Researcher: The target is a putative quinol monooxygenase from Alphaproteobacteria: MTQRDQLTAAEIRLIAIVQAKPGHEEAVADILKGAVELSRNEEGCLEYSLHRDREAAGRFVFIECWANADALAAHEQTAHFLHLGELLPQHIDGAVDILKLQSLY

The starting binder is a nanobody, numbered sequentially along its chain: QVQLQESGGGLVQAGGSLRLSCAASGSISNFYYVDWDRQAPGKQRELVATIYKSGTTLYADSVKGRFTISRDNAKNTVYLQMNSLKPEDTAVYYCNAPELLKDRPAEEYWGQGTQVTVSS

Folding the sequences together gives this model.
Amino acid sequence: MTQRDQLTAAEIRLIAIVQAKPGHEEAVADILKGAVELSRNEEGCLEYSLHRDREAAGRFVFIECWANADALAAHEQTAHFLHLGELLPQHIDGAVDILKLQSLY
Amino acid sequence: QVQLQESGGGLVQAGGSLRLSCAASGSISNFYYVDWDRQAPGKQRELVATIYKSGTTLYADSVKGRFTISRDNAKNTVYLQMNSLKPEDTAVYYCNAPELLKDRPAEEYWGQGTQVTVSS
């Protein structure tokens, strides 16, 4: 427990939730898919996966883990990240909701 | 390493049309998307249009209804059909793909582009 907590102290775990506008679900899916393999190949990317809510087809979720804050900051400067920021706003309801997580176990 | 080469620019009167080509030296079928960007003198580079592997196309608001992006996988080429051109469309146009940006310095990802000049 203590050793695992120390090993994850620098890691940034997060969920990003994206709500597509009605009728925009496939456009949002394409935009988000464009980032997955490229993000997984970044140095310091420990987890990066895209999911669709089984009960709300317009809700998409990234599950992410970055080795440290510097890795996440570098991710936010990549072409594939900036591409998301340029295209998503006209297709989603509200903003992307970011949950930064602390592991309890 | 796959390279992209822009062509098709030129001088055209307002209201006219041009078709830009983005020819790849190898297969583009594995690219997640191909972008057309543009940069006018003294302005920041802006995204103009994107075509995804799925065939979905998305456009900047400033060009919707006037520009059409398409791809021909047999020719490894992405096109930008520009109709109803305005002087504000004057810029150097670039095509790019994220896979190419990841493997090289940012400066090398932007080739010479193709100049579009729209006169009134």

Modeller: Every structure and binding effect here comes from computation, not measurement.

Researcher: The first step is Y52L+L58F, both in CDR2. The binder's Y52 rests against target D30, I31 and H83, hydrogen-bonding to H83, while L58 touches target I31 and L87. Does the pair leave predicted binding intact?

Modeller: Yes, and it improves it, so this becomes the working design. L52 keeps D30 and I31 but gives up H83. F58 keeps its contacts and reaches target H91. Elsewhere, binder L100 meets target E37 and L38, and the L101 backbone bonds to target N41, though binder L47 loses L87. The larger ring may cover the nonpolar I31/L87 patch better, but neither mutation can take the credit alone.

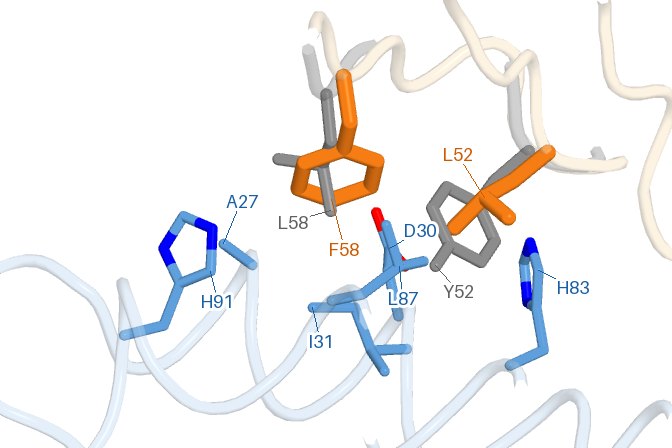
Y52L+L58F near target D30, I31, H83, L87 and H91, with old side chains gray, new ones orange and target residues blue. Only one of the repeated predictions is pictured each time, with dashes for its possible hydrogen bonds; the text goes by what most predictions agree on, which may be fewer bonds.

Researcher: Consider Y33N in CDR1, where the tyrosine lies against target H83. Does it raise, lower or preserve predicted binding?

Modeller: It lowers it sharply, and no reliable binding pose emerges. Asparagine is short and polar, so it probably cannot replace the broad surface a ring offers to the histidine.

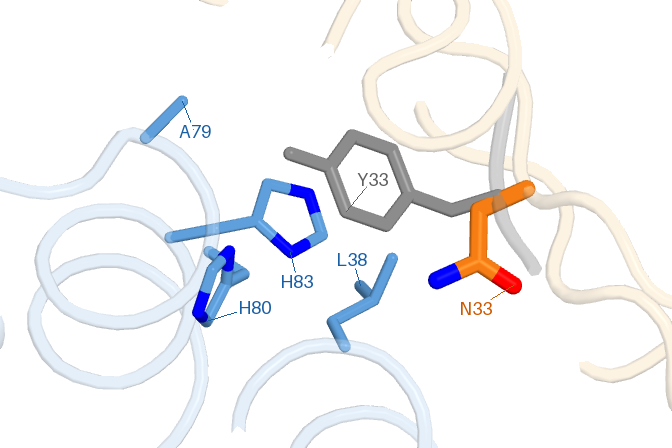
Y33N overlaid on the working design's pose, near target L38, A79, H80 and H83.

Researcher: Binder F58 touches target I31, L87 and H91. What would you anticipate from F58A?

Modeller: A large decline in predicted binding. Alanine only grazes L87 and loses the other contacts. This mutation comes alone, so it supports the idea that the patch needs a bulky nonpolar partner.

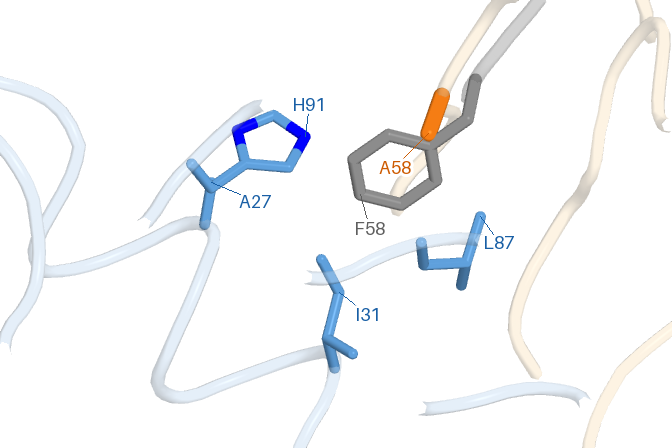
F58A beside target I31, L87 and H91.

Researcher: Binder Y32, in CDR1, sits against target G34 and L38, and L52 against target D30 and I31. True or false: with Y32D+L52K, the binder is predicted to bind less well than the working design.

Modeller: True, far less well, and its placement becomes uncertain. Both mutations put a charge where an uncharged side chain was packing, which may cost too much in lost contact with water. Lysine could in principle pair with D30, but no benefit shows in this combination.

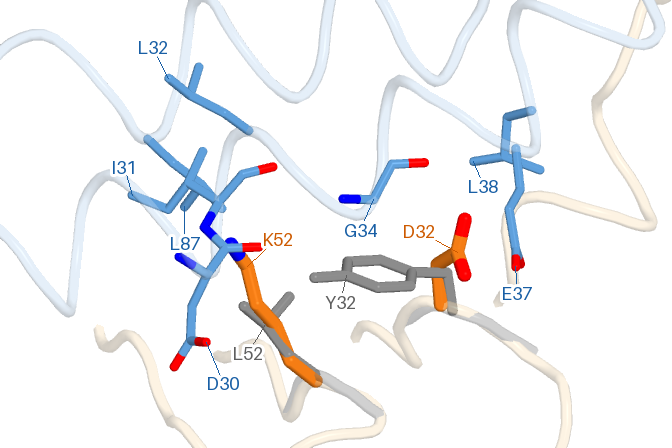
Y32D+L52K overlaid on the working design's pose, near target D30, I31, G34, E37 and L38.

Researcher: Might Y32L, replacing that same ring against target G34 and L38, be expected to bind more poorly?

Modeller: Yes, poorer binding is expected. Leucine keeps L38 but loses G34, and a new hydrogen bond from binder K64 to target Q90 does not make up the difference. Glycine has no side chain, so it likely leaves a flat stretch of helix that a ring covers better than branched leucine.

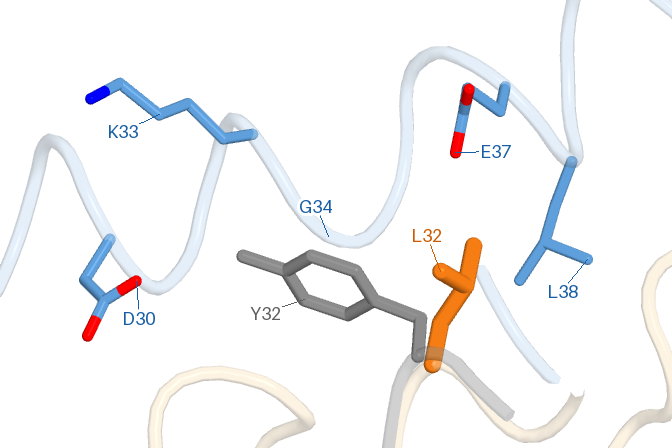
Y32L beside target G34, E37 and L38.

Researcher: Binder L52 touches target D30 and I31, and L100 in CDR3 touches target E37 and L38. Does L52S+L100K leave predicted binding intact?

Modeller: No, it impairs it severely. S52 hydrogen-bonds to D30, but K100 finds no lasting partner. The binder shifts: its Y32 and Y33 form hydrogen bonds around target D30 and I31, while its P98 loses L38 and its L101 loses N41. The new polar contacts apparently cannot repay the lost packing, though the two mutations' effects cannot be separated.

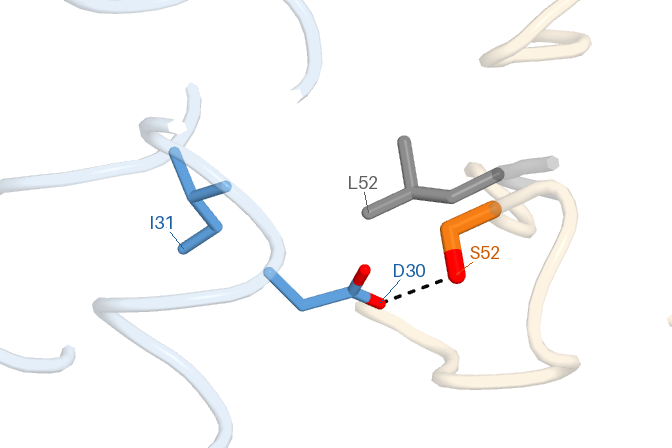
The L52S mutation beside target D30 and I31.

Researcher: Consider Y33K, replacing the ring against target H83. Does predicted binding rise, fall or hold?

Modeller: It falls steeply, with no dependable pose. Lysine has length, but it is flexible and charged, probably a poor stand-in for a flat ring against histidine.

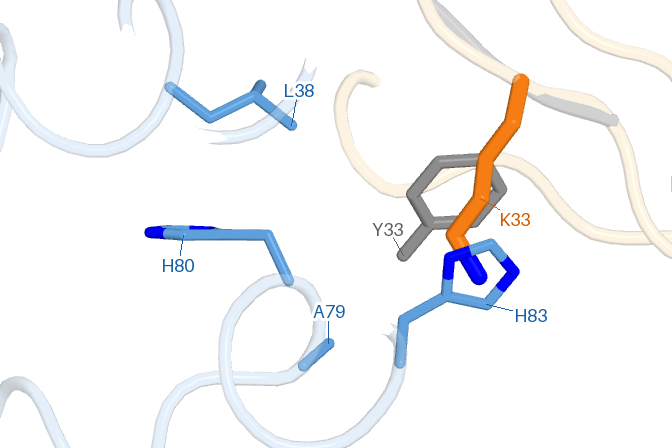
Y33K overlaid on the working design's pose, near target L38, A79, H80 and H83.

Researcher: What would you anticipate from Y32R+Y59P? Binder Y32 contacts target G34 and L38, while Y59 in CDR2 only brushes target Q90.

Modeller: A large predicted decline, with no trustworthy arrangement of the complex. Arginine brings charge to a largely nonpolar contact, and proline could distort the backbone next to binder F58. Either or both could be responsible.

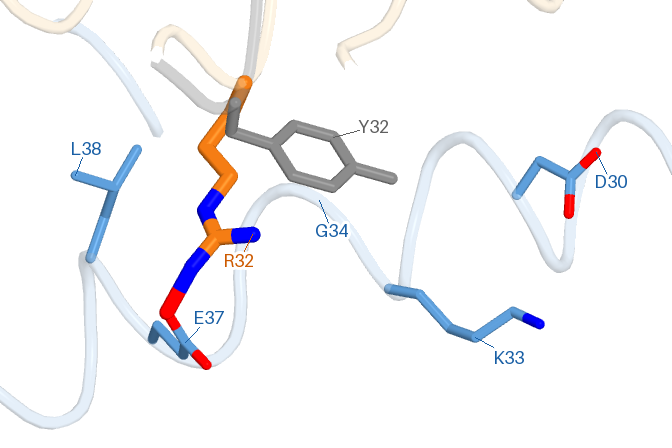
The Y32R mutation near target D30, G34, E37 and L38.

Researcher: Binder Y33 meets target H83, and L52 meets target D30 and I31. True or false: Y33M+L52K weakens predicted binding.

Modeller: True, and greatly; the binder has no convincing pose. Methionine is nonpolar but lacks a ring, and lysine again puts charge beside I31. Since L52K appears only alongside other mutations, its own cost remains unknown.

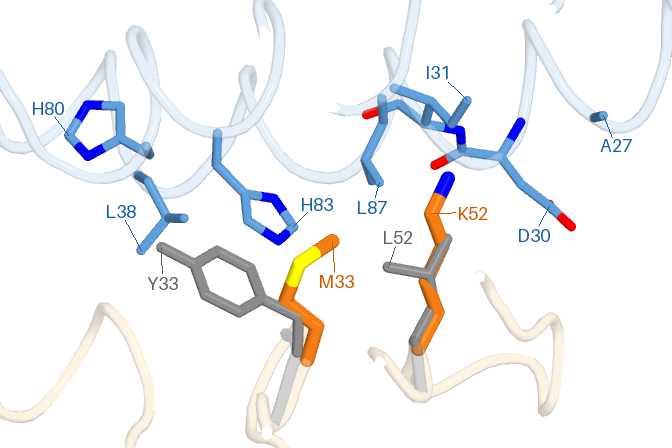
Y33M+L52K overlaid on the working design's pose, near target D30, I31, L38, H80 and H83.

Researcher: Might Y33I, putting a branched side chain where tyrosine touches target H83, be expected to bind more poorly?

Modeller: Yes, it should bind less well, though the drop is smaller than with asparagine or lysine. I33 contacts target I31, H83 and L87 in a shifted pose. Binder Y32 and S54 gain contacts with target D30, and L52 with target A27. However, binder T56 loses its hydrogen bond to D30, F58 loses I31, and L100 loses E37. Isoleucine seems to supply useful nonpolar surface, but in a shape that unsettles the rest of the interface.

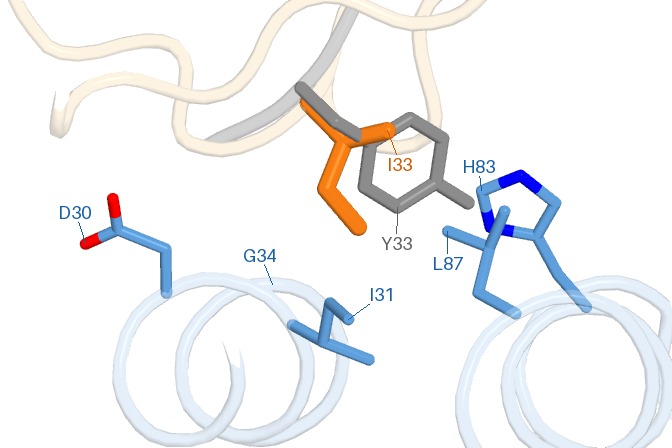
Y33I near target I31, H83 and L87, with the earlier binder overlaid on the new pose.

Researcher: In CDR1, Y33 lies against target H83 and D35 hydrogen-bonds to it. Does Y33H+D35N leave predicted binding intact?

Modeller: No, it impairs it badly, and the pose becomes unreliable. Histidine is a smaller, more polar ring, and asparagine removes a charge that may strengthen the bond to H83. Both partners of that histidine change together, so their shares are unclear.

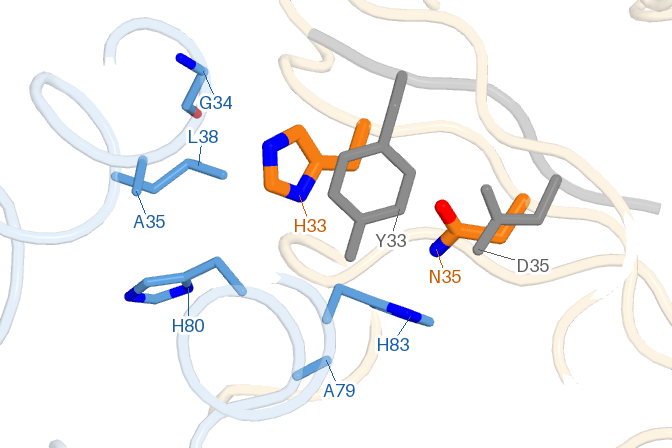
Y33H+D35N near target L38, A79, H80 and H83.

Researcher: Consider Y32L+T50L. Binder Y32 covers target G34 and L38, and T50 in CDR2 lightly touches target H83 and L87. Does the pair raise, lower or preserve predicted binding?

Modeller: It lowers it heavily, leaving no credible pose. Y32L alone costs less and keeps a pose, so T50L appears to add harm, at least in this combination. There may be too little room for leucine there.

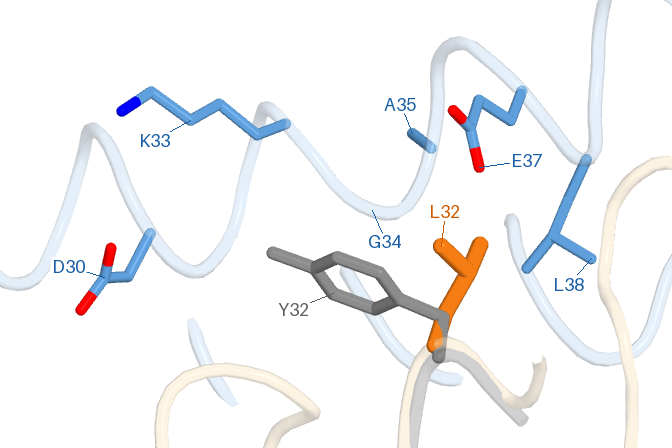
The Y32L mutation overlaid on the working design's pose, near target G34, E37 and L38.

Researcher: What would you anticipate if Y33R replaced the tyrosine against target H83?

Modeller: A steep decline in predicted binding, again without a settled pose. Arginine has a flat tip that can stack on rings, but its charge and flexibility probably suit this site poorly, much as with lysine.

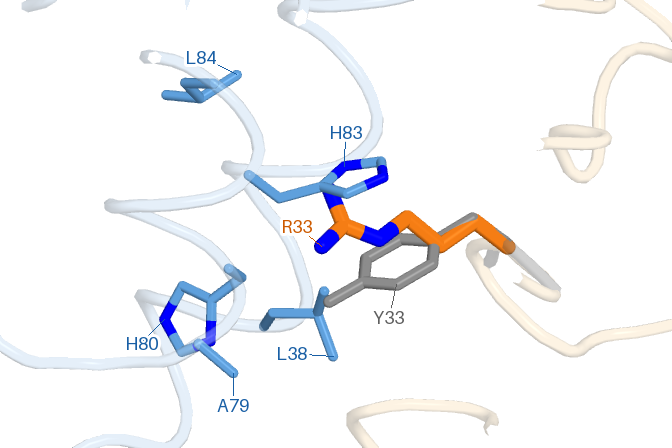
Y33R overlaid on the working design's pose, near target L38, A79, H80 and H83.

Researcher: Binder P98, in CDR3, rests on target L38. True or false: with P98V, the binder is predicted to bind less well than the working design.

Modeller: False; it is predicted to bind far better, and P98V joins the working design. Valine still contacts L38, and binder Y33 now reaches that leucine too. Removing proline's backbone constraint may let the loops settle more snugly around L38, although the small change in contacts does not fully explain so large a gain.

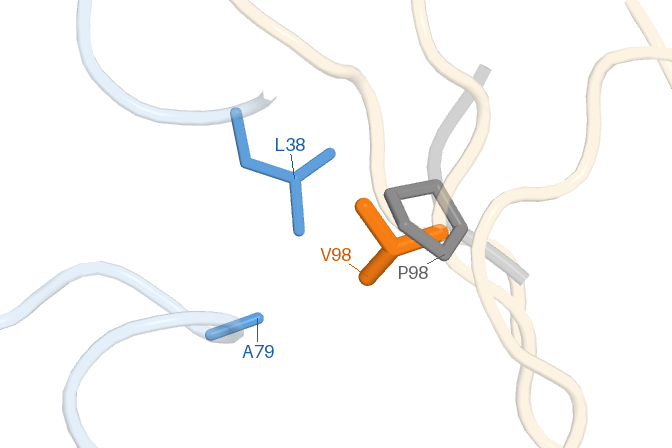
P98V beside target L38 and A79.

Researcher: Binder Y33 now touches target L38, H80 and H83 and hydrogen-bonds to the backbone of target A79. Might Y33H be expected to bind more poorly?

Modeller: Yes, much poorer binding is expected. Histidine retains only H83. Binder Y32 gains a hydrogen bond to target E37, but binder D35 ends up near target E86, a like charge. Keeping a ring seems insufficient: tyrosine's reach and hydroxyl probably both matter.

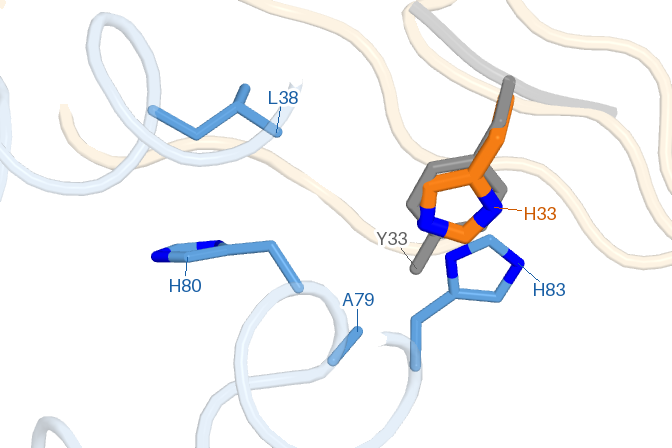
Y33H beside target L38, A79, H80 and H83.

Researcher: Binder Y32 now lies across target G34, E37 and L38 and hydrogen-bonds to the G34 backbone. Does Y32D leave predicted binding intact?

Modeller: No, it impairs it greatly, and the binder cannot be placed reliably. Aspartate removes the ring and brings a negative charge near target E37, so lost packing and repulsion are both plausible causes.

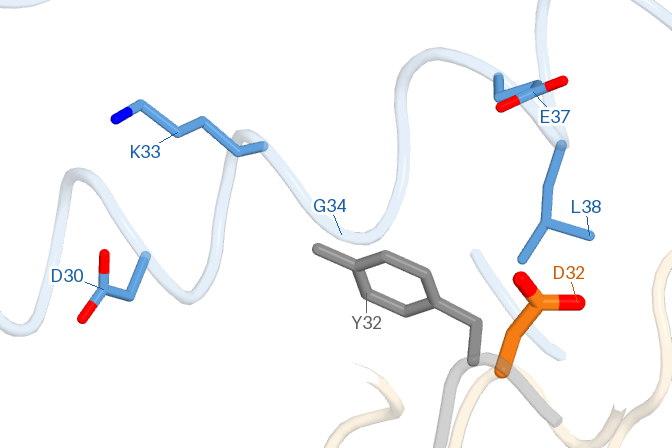
Y32D near target D30, G34, E37 and L38.

Researcher: Which design comes out best overall?

Modeller: The one carrying Y52L+L58F+P98V, which has a confidently modelled interface and is predicted to bind far better than the start: QVQLQESGGGLVQAGGSLRLSCAASGSISNFYYVDWDRQAPGKQRELVATILKSGTTFYADSVKGRFTISRDNAKNTVYLQMNSLKPEDTAVYYCNAVELLKDRPAEEYWGQGTQVTVSS

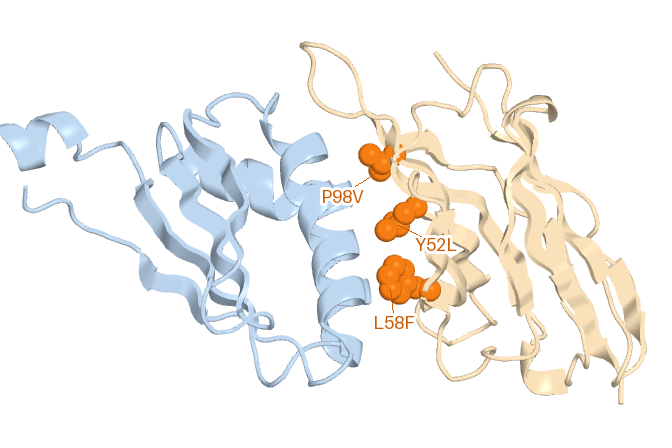
The final complex, with the target pale blue, the binder pale orange and side chains that differ from the start as orange spheres.

Researcher: What does this target want from a binder?

Modeller: The predictions favor aromatic and nonpolar side chains against its helices, supported by hydrogen bonds. Tyrosine is preferred at binder position 32, over target G34, E37 and L38, and at 33, among target L38, A79, H80 and H83. Position 58 wants bulk, such as phenylalanine, against target I31, L87 and H91. Valine outperforms proline at 98, beside target L38.

The best design also has leucines at 52 and 100, and hydrogen bonds from binder D35 to target H83, from T56 to target D30, and from the CDR3 backbone to target N41, though no step isolates their value. The predictions argue against shrinking or charging either CDR1 tyrosine, trimming F58 to alanine and, more tentatively, enlarging T50 or trading those leucines for polar or charged residues.